# Mutating an antibody against a WYL domain-containing protein

The target is a WYL domain-containing protein from Actinomycetes, possibly just one domain of it. Its site spans strands and a helical stretch, mixing charged side chains with nonpolar patches.

Target sequence: MTEVSARTWRFRRREAPDAAAHVQEGVASRVYPHQARFLVHAPAGTVRTQISGSAAVVRPRDDERCEVLSGAGNLDAVLMYVLLLGHDFEVLDPPELGRRCRALATRLRSAAARKH

The starting antibody Fv: VH: EVKLDETGGGLVQPGRPMKLSCVASGFSLEDYIMNWVRQSPEKGLEWVAQIGYEDEGGETYYSDSVKGRFTISRDDSKSSVYLQMNNLRAEDMGIYYCTSQAGLHDYWGQGTLVTVSA VL: DVVMTQTPLSLPVSLGDQASISCRSSQSLVDSRGNNYLHWYLQKPGQSPKLLIYKADFRASGVPDRFSGSGSGTDFTLKISRVEAEDLGVYFCSQDLQTSITFGGGTKLEIK

In silico complex, binder last:
């Protein structure tokens, strides 16, 4: 398996009705030792076309934003998955993901830097 | 137990220094931007100083009322935030809280009273 | 500095009532990404402030769902759907879009 996050999300499924999403939320949040929450700056309908409902829960906040909740055994894998959705986002929980984001940003800036 | 504990307050004469300490327990201080906020009957809640993440250089910011007199610092290895207050004035009197930046997890200490009296 | 104006200054209620508190800022609190940097706190007598709502409409950890926030830009509202005795105290809004964090003057929620 080359990328756990990519393989988890490779076969995107259509989002189930609201009742099924509620049940899946309960299962997803209870199974994994880490719970990650993101505010994603895209409509829930858009984000639902990009992810499997059994792998993460998508909750609308308003017409322009949604929350993505995912249980994860590996916080870096969840972060990489959310990055690949292609929307602006905020880390809501856990605070450690914020630190991981800052570390990644430093690495990416350095990777793109030119000597002068 | 998850908490922030402020210490170092007390009675001080105008013009004298005082150092406040804040110790975090039960969570990783390095994950948070930290503030000092004070409260008095006259001015209510008033932000005093902020210190950013150590992994981003620990940038500091001060309210105009304390700039040049107060210094905020942090030592994440000791789970601590500090406020060095020099040249204290009557208007600095109040309860000083150590607090995290607003977010899902809210941490405020119980406060430490600073009294400035001639 | 951004001036934060709360209304009302005092809000007498009966237990079980809905309560609504307004906060207005002198400048927009929306950043370029659409986040509103407006927060709500409750201070009970003898205690430090405790965050209820952050970024306009997100409940902090452990806050009951009877608390909700709304608004954008310069006008924000905190609602309590059914007031309980533990909700009494002084409510503050704050902004931290600017590095100079500022607070409202407070709204006292009290029993009639």
């Amino acid at each position: 398996m080359t990328e756990v996050s990519a393989r988890t999300w490779r076969f995107r499924r259509r989002e189930a009705p609201d009742a099924a999403a509620h049940v899946q939320e309960g299962v997803a949040s209870r199974v994994y030792p880490h719970q990650a929450r993101f505010l994603v700056h895209a409509p829930a309908g858009t984000v639902r076309t990009q992810i499997s409902g059994s792998a993460a829960v998508v909750r609308p906040r308003d017409d322009e934003r949604c929350e993505v909740l995912s249980g994860a055994g590996n916080l870096d894998a969840v972060l990489m998955y959310v990055l690949l959705l292609g929307h602006d986002f905020e880390v809501l929980d856990p605070p450690e993901l914020g630190r991981r984001c800052r570390a990644l940003a430093t690495r990416l800036r350095s990777a793109a830097a030119r000597k002068h | 137990e998850v908490k922030l504990d402020e210490t170092g307050g007390g009675l001080v004469q105008p013009g004298r220094p005082m150092k406040l300490s804040c110790v975090a327990s039960g969570f990783s201080l390095e994950d948070y931007i930290m503030n000092w906020v004070r409260q008095s009957p006259e001015k209510g809640l008033e932000w005093v100083a902020q210190i950013g993440y150590e992994d981003e250089g620990g940038e500091t910011y001060y309210s105009d009322s304390v700039k040049g007199r107060f210094t905020i610092s942090r030592d994440d290895s000791k789970s601590s935030v500090y406020l060095q207050m020099n040249n204290l004035r009557a208007e600095d009197m109040g309860i000083y809280y150590c607090t995290s930046q607003a977010g899902l997890h809210d941490y405020w200490g119980q406060g430490t009273l600073v009294t400035v009296s001639a | 500095d951004v001036v934060m104006t709360q209304t009302p200054l005092s809000l007498p209620v009966s237990l079980g009532d809905q309560a609504s508190i307004s906060c207005r800022s002198s400048q927009s609190l929306v950043d370029s990404r659409g986040n509103n940097y407006l927060h709500w706190y409750l201070q009970k007598p003898g205690q430090s402030p405790k965050l209820l709502i952050y970024k306009a409409d997100f409940r902090a950890s452990g806050v009951p769902d009877r608390f909700s926030g709304s608004g954008s830009g310069t006008d924000f509202t905190l609602k309590i759907s059914r007031v309980e005795a533990e909700d009494l105290g002084v409510y503050f809004c704050s902004q931290d879009l600017q590095t100079s964090i500022t607070f409202g003057g407070g709204t006292k929620l009290e029993i009639k």

Numbering runs sequentially along each chain. Nothing here is measured: every structure and outcome is computed.

At the start, the heavy chain faces the helical stretch from target Pro95 to Arg102, while the light chain covers the strands around target Arg61 and Glu90. Each round mutates the template, meaning the best design so far.

## Round 1: heavy-chain tyrosine 53 to glycine; light-chain arginine 33 to isoleucine and aspartate 57 to serine

What follows from removing a ring and two charges?

Result: Computed binding goes down sharply, with no reliable pose. In the template, Tyr53 (CDR-H2) rests on target Arg102. Arg33 (CDR-L1) forms a salt bridge with target Glu90, and Asp57 (CDR-L2) with target Arg61 and Arg65. The replacements cannot reproduce this chemistry, but we cannot single one out.

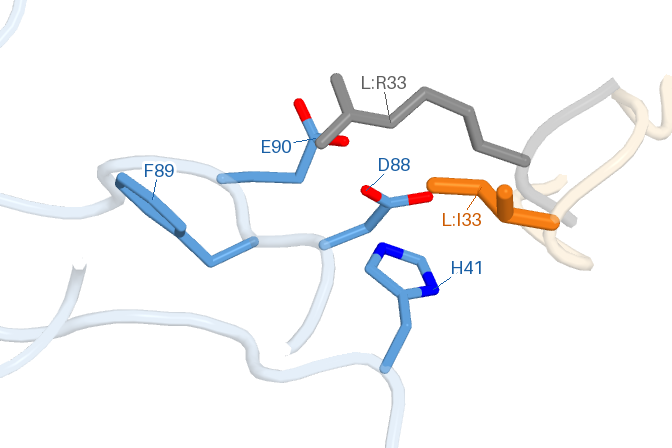
Light-chain arginine 33 to isoleucine, overlaid on the template pose near target His41, Asp88, Phe89 and Glu90, with the old side chain gray, the new orange and target residues blue. The close-ups each come from a single predicted structure, whose polar contacts are dashed; the text follows the consensus of the predictions, so the two can differ.

## Round 2: heavy-chain aspartate 31 to isoleucine and glutamate 56 to aspartate; light-chain aspartate 57 to glutamate

How does the design respond when one acid turns nonpolar and two change length?

Result: The calculation strongly disfavors the variant and cannot place it confidently. Isoleucine forfeits the salt bridge from Asp31 (CDR-H1) to target Arg99. The other mutations keep their charge but alter their reach, at positions facing target Arg102 and Arg61. Any could contribute.

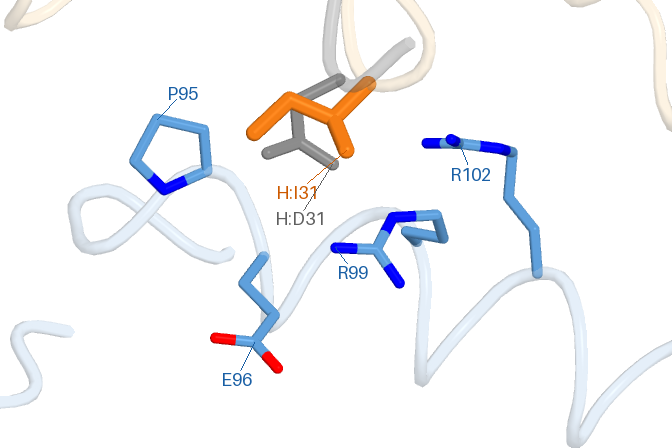
Heavy-chain aspartate 31 to isoleucine, overlaid on the template pose near target Pro95, Glu96, Arg99 and Arg102.

## Round 3: heavy-chain glycine 103 to valine

What does a branched side chain do in CDR-H3?

Result: Computed binding is about unchanged, so the template stays. Glycine has no steady contact, whereas valine meets target Leu92. The pose shifts: heavy-chain Glu30 gains a backbone hydrogen bond with target Arg102, and light-chain Asp57 loses its salt bridge to target Arg65. Gains and losses may cancel.

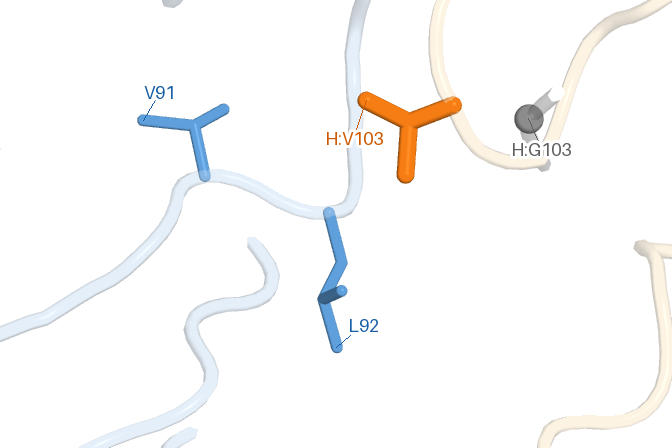
Heavy-chain glycine 103 to valine beside target Val91 and Leu92, with the old binder overlaid on the new pose.

## Round 4: heavy-chain tyrosine 53 to arginine; light-chain arginine 33 to lysine and aspartate 57 to serine

How do these three positions take a different set of replacements?

Result: The variant is predicted to bind far more weakly, and its pose is uncertain. Arginine 53 would bring like charge toward target Arg102, lysine offers fewer hydrogen bonds than Arg33, and serine cannot form salt bridges. Their separate effects remain unknown.

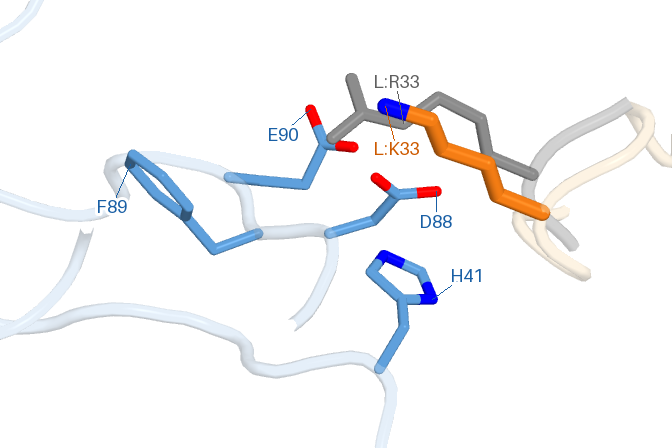
Light-chain arginine 33 to lysine, overlaid on the template pose near target His41, Asp88, Phe89 and Glu90.

## Round 5: heavy-chain glycine 103 to valine and aspartate 106 to lysine; light-chain phenylalanine 58 to tryptophan

What if the valine comes with a CDR-H3 charge reversal and a larger CDR-L2 ring?

Result: The calculation favors this combination, which becomes the template. Val103 again meets target Leu92, while position 106 has no steady contact before or after. Trp58 keeps the phenylalanine's contacts with target Arg61 and Leu92, but not Leu39 and Glu67. In the shifted pose, light-chain Asn35 gains a hydrogen bond to target Arg65, and Asp57 loses its salt bridge there. Valine alone was neutral, so the other mutations probably contribute.

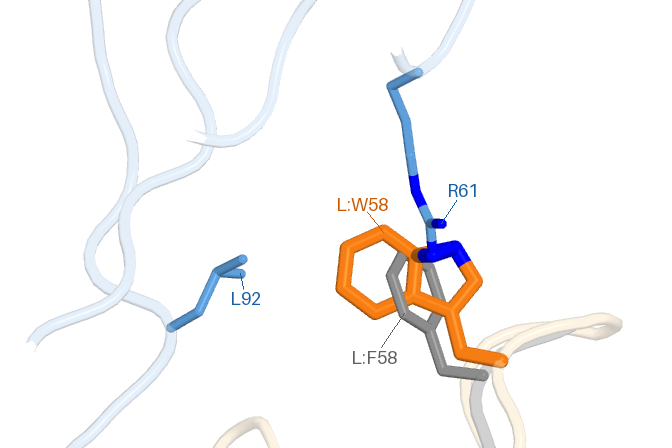
Light-chain phenylalanine 58 to tryptophan beside target Arg61 and Leu92, with the old binder overlaid on the new pose.

## Round 6: light-chain aspartate 57 to serine

What does this mutation do alone?

Result: Computed binding goes down. Asp57 now only grazes target Arg61, and serine has no steady contact. The pose moves, giving heavy-chain Glu56 a salt bridge to target Arg102. Perhaps the aspartate's charge helps even without close contact.

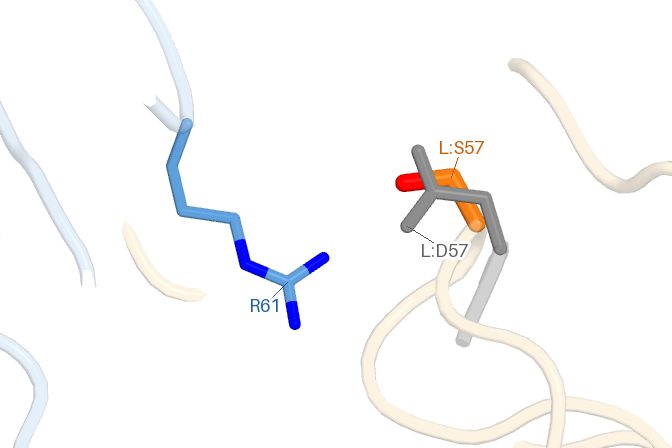
Light-chain aspartate 57 to serine near target Arg61.

## Round 7: heavy-chain leucine 104 to alanine

How does CDR-H3 respond to a smaller side chain?

Result: The variant is predicted to bind more tightly and is carried forward. Leucine lies against target Arg37, Leu92 and Asp93, which alanine only brushes. Light-chain framework Tyr54 gains a hydrogen bond to target Arg37, while light-chain Asn35 loses its bond to target Arg65. Leucine may have crowded a partly charged patch.

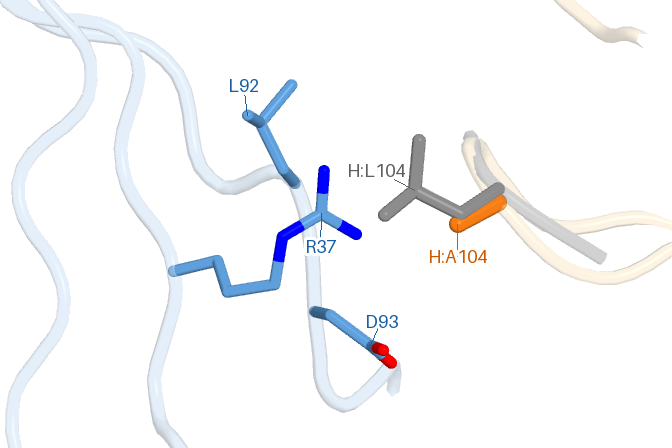
Heavy-chain leucine 104 to alanine beside target Arg37, Leu92 and Asp93.

## Round 8: heavy-chain serine 28 to threonine; light-chain tyrosine 37 to asparagine

What comes of an added methyl in CDR-H1 and a removed ring in CDR-L1?

Result: Computed binding goes up, and both mutations join the template. Neither position steadily touches the target, before or after, so direct contacts do not explain this. Light-chain Arg33, Gly34 and Asn35 gain hydrogen bonds with target Arg65, while light-chain Lys55 loses its salt bridge to target Glu90. CDR-L1 may be settling differently.

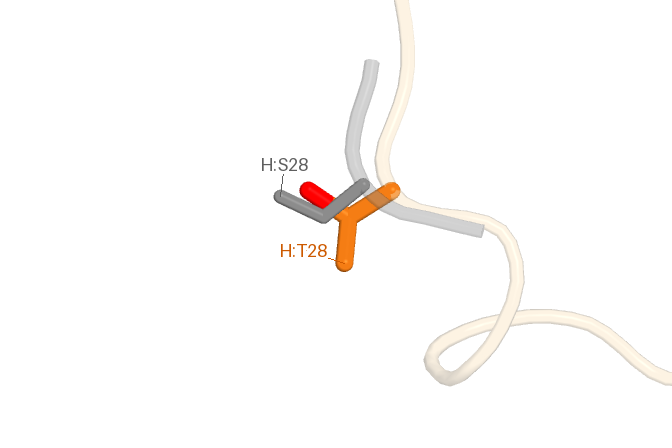
Heavy-chain serine 28 to threonine, with no target residue near enough to draw.

## Round 9: heavy-chain aspartate 31 to leucine; light-chain arginine 33 to lysine and glycine 34 to valine

What happens when nonpolar side chains enter both CDR1 loops alongside a lysine?

Result: The calculation strongly disfavors the set. Leu31 touches target Arg99 but cannot form aspartate's salt bridge, and heavy-chain Glu30 stops resting against that arginine. Lys33 loses the salt bridge to target Glu90 despite keeping its charge. Val34 retains the backbone bond with target Arg65. The missing ion pairs are plausible causes.

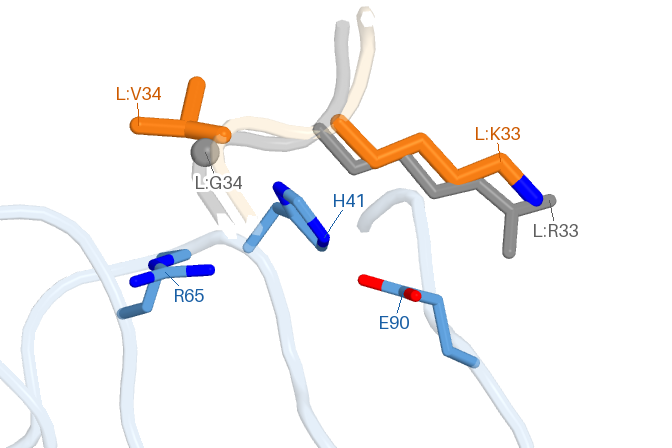
Light-chain arginine 33 to lysine and glycine 34 to valine near target His41, Arg65 and Glu90.

## Round 10: heavy-chain glutamate 30 to leucine and tyrosine 32 to arginine; light-chain aspartate 57 to serine

How does a more positive binder fare?

Result: Computed binding falls steeply, and no dependable pose emerges. The lost acids, Glu30 and Asp57, pair with target Arg99 and Arg61 in the template. Tyr32 covers target Pro95, a nonpolar surface that probably suits arginine less well.

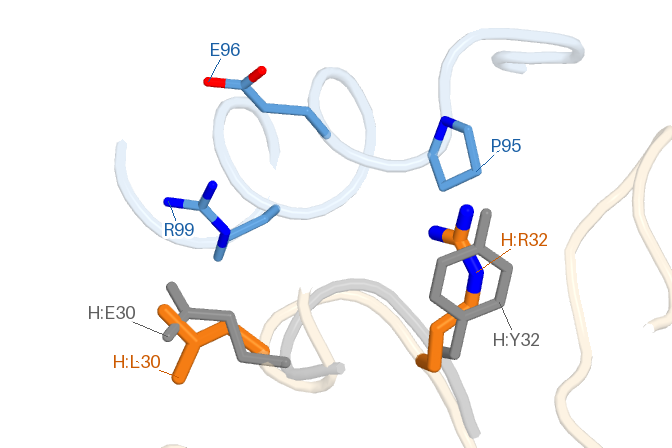
Heavy-chain glutamate 30 to leucine and tyrosine 32 to arginine, overlaid on the template pose near target Pro95, Glu96 and Arg99.

## Round 11: heavy-chain tyrosine 53 to glutamate; light-chain arginine 33 to isoleucine and glycine 34 to lysine

What does rearranging charges in CDR-H2 and CDR-L1 do?

Result: Much weaker binding is predicted, without a trustworthy pose. Glutamate could in principle pair with target Arg102, but gives up the ring that lies there. Isoleucine removes the salt bridge to target Glu90, and lysine puts positive charge near target Arg65. We cannot separate these effects.

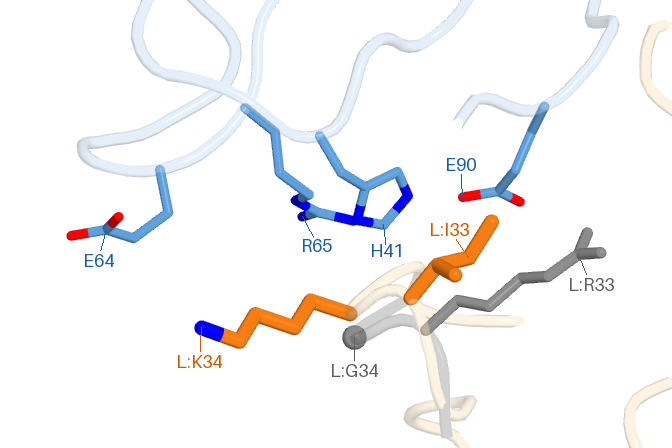
Light-chain arginine 33 to isoleucine and glycine 34 to lysine, overlaid on the template pose near target His41, Glu64, Arg65 and Glu90.

## Round 12: light-chain asparagine 35 to tyrosine

Does CDR-L1 prefer an amide or a ring here?

Result: Tyrosine is strongly disfavored by the calculation. Asparagine hydrogen-bonds to target Arg65 and Glu90, whereas tyrosine merely leans on them and on Leu39. Light-chain Arg33 also loses its backbone bond with target Arg65. A compact amide, both donor and acceptor, seems suited to these opposite charges.

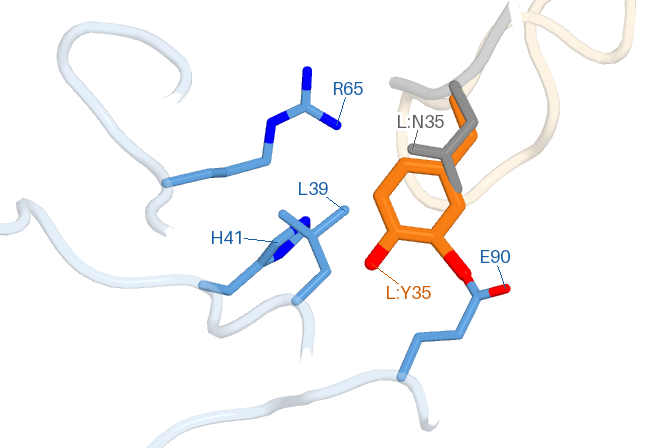
Light-chain asparagine 35 to tyrosine among target Leu39, His41, Arg65 and Glu90.

## Round 13: heavy-chain aspartate 55 to asparagine

What if a CDR-H2 residue keeps its shape but loses its charge?

Result: The variant is predicted to bind more weakly. Aspartate forms a salt bridge with target Arg102, while asparagine leaves it and only skims target Arg99. With size nearly constant, charge is the likely explanation.

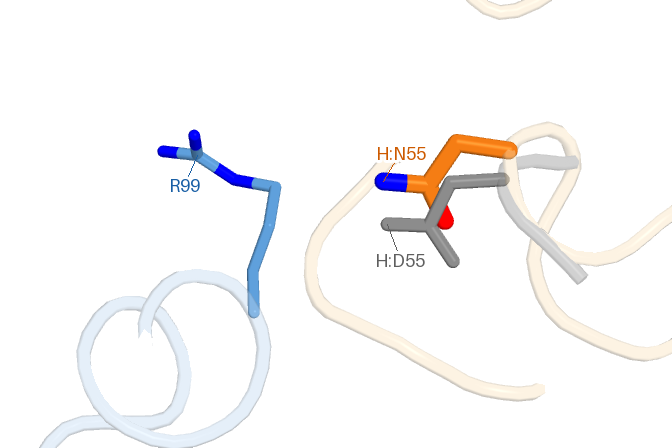
Heavy-chain aspartate 55 to asparagine near target Arg99, with the old binder overlaid on the new pose.

## Round 14: light-chain tryptophan 58 to phenylalanine

What happens when the original ring returns?

Result: Computed binding drops. Tryptophan now covers target Leu39, Arg61 and Leu92, and phenylalanine misses Leu39. The pose shifts, breaking the links from light-chain Arg33 to target Glu90 and from Gly34 to target Arg65. This isolates a benefit of tryptophan in this template, perhaps from its broader ring steadying the light chain.

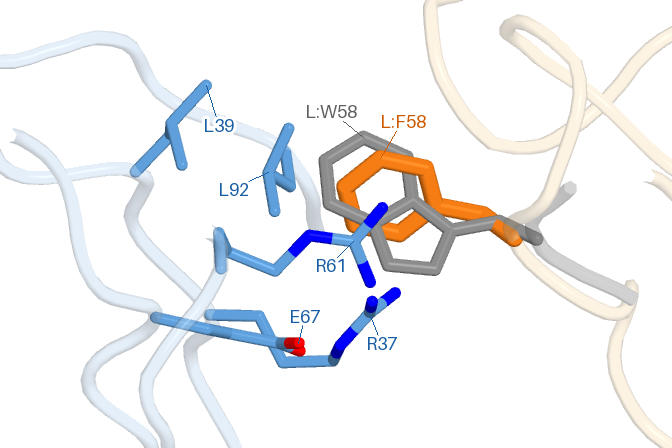
Light-chain tryptophan 58 to phenylalanine among target Arg37, Leu39, Arg61, Glu67 and Leu92.

## Round 15: heavy-chain tyrosine 32 to phenylalanine and aspartate 55 to valine; light-chain tyrosine 54 to glutamine

How does the interface respond without two phenolic hydroxyls and an acid?

Result: The calculation disfavors this by a wide margin. Phe32 still covers target Pro95, but Val55 loses the salt bridge to target Arg102, and Gln54 the hydrogen bond to target Arg37. CDR-H3 contacts around target Leu92 also rearrange. The polar losses probably matter, though none is isolated here.

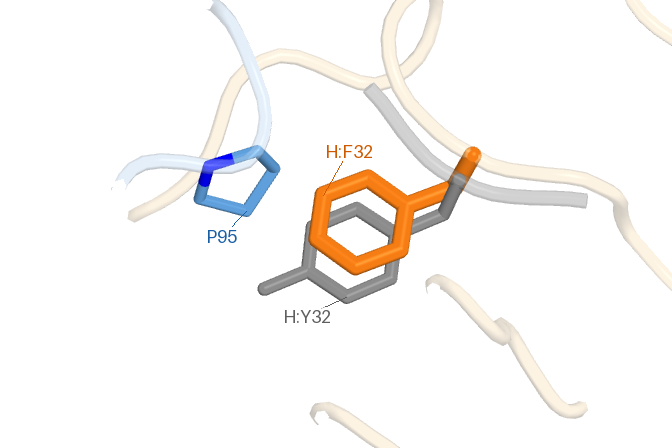
Heavy-chain tyrosine 32 to phenylalanine beside target Pro95, with the old binder overlaid on the new pose.

## Round 16: heavy-chain tyrosine 32 to leucine

What does an aliphatic side chain do here?

Result: Computed binding goes down greatly. Leucine still touches target Pro95, but heavy-chain Asp31 now sits near the like-charged target Glu96. Light-chain Arg33 loses its salt bridge to target Glu90, and Gly34 its bond with target Arg65. Tyrosine may help position the whole binder.

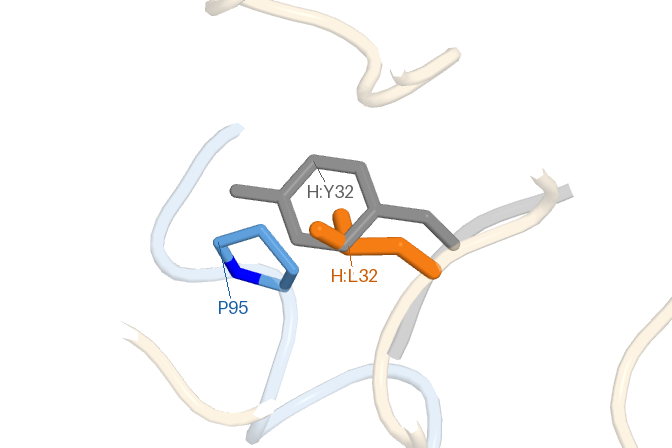
Heavy-chain tyrosine 32 to leucine beside target Pro95.

## Round 17: heavy-chain tyrosine 53 to isoleucine and aspartate 55 to methionine; light-chain tyrosine 54 to leucine

How do three nonpolar replacements fare together?

Result: The variant is predicted to bind far more weakly, with its placement unresolved. It gives up the ring and acid facing target Arg102, and the hydrogen bond to target Arg37. Nonpolar chains probably serve these arginines poorly.

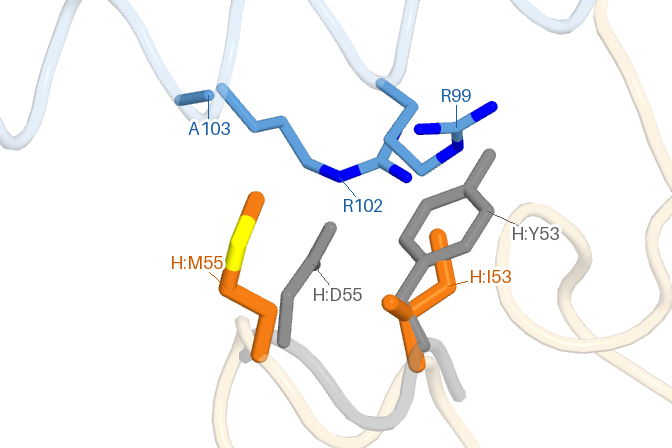
Heavy-chain aspartate 55 to methionine and tyrosine 53 to isoleucine, overlaid on the template pose near target Arg99, Arg102 and Ala103.

## What does this target want?

The best design comes from round 8. It carries heavy-chain Thr28, Val103, Ala104 and Lys106 with light-chain Asn37 and Trp58. It is predicted to bind far more tightly than the start, with a confidently modelled interface.

Final design: VH: EVKLDETGGGLVQPGRPMKLSCVASGFTLEDYIMNWVRQSPEKGLEWVAQIGYEDEGGETYYSDSVKGRFTISRDDSKSSVYLQMNNLRAEDMGIYYCTSQAVAHKYWGQGTLVTVSA VL: DVVMTQTPLSLPVSLGDQASISCRSSQSLVDSRGNNNLHWYLQKPGQSPKLLIYKADWRASGVPDRFSGSGSGTDFTLKISRVEAEDLGVYFCSQDLQTSITFGGGTKLEIK

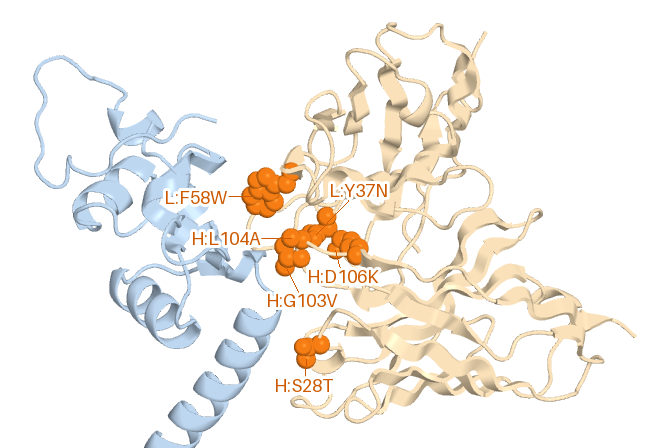
The final complex, with the target pale blue, the binder pale orange and side chains that differ from the start as orange spheres.

On the heavy chain, the predictions favor Asp55 opposite target Arg102, Tyr32 over target Pro95, and a small residue at 104. Glu30 and Asp31 pair with target Arg99, and Tyr53 lies on Arg102, though these are changed only in combinations. His105, never mutated, hydrogen-bonds to target Asp93.

On the light chain, they favor Trp58 across target Leu39, Arg61 and Leu92, Asp57 near Arg61, and Asn35 between Arg65 and Glu90. Arg33 pairs with target Glu90 and Tyr54 bonds to Arg37, again without individual tests.

The predictions argue against neutralizing the acids that face target arginines, trading hydrogen bonds for bulk at light-chain 35, and putting leucine at heavy-chain 32 or 104.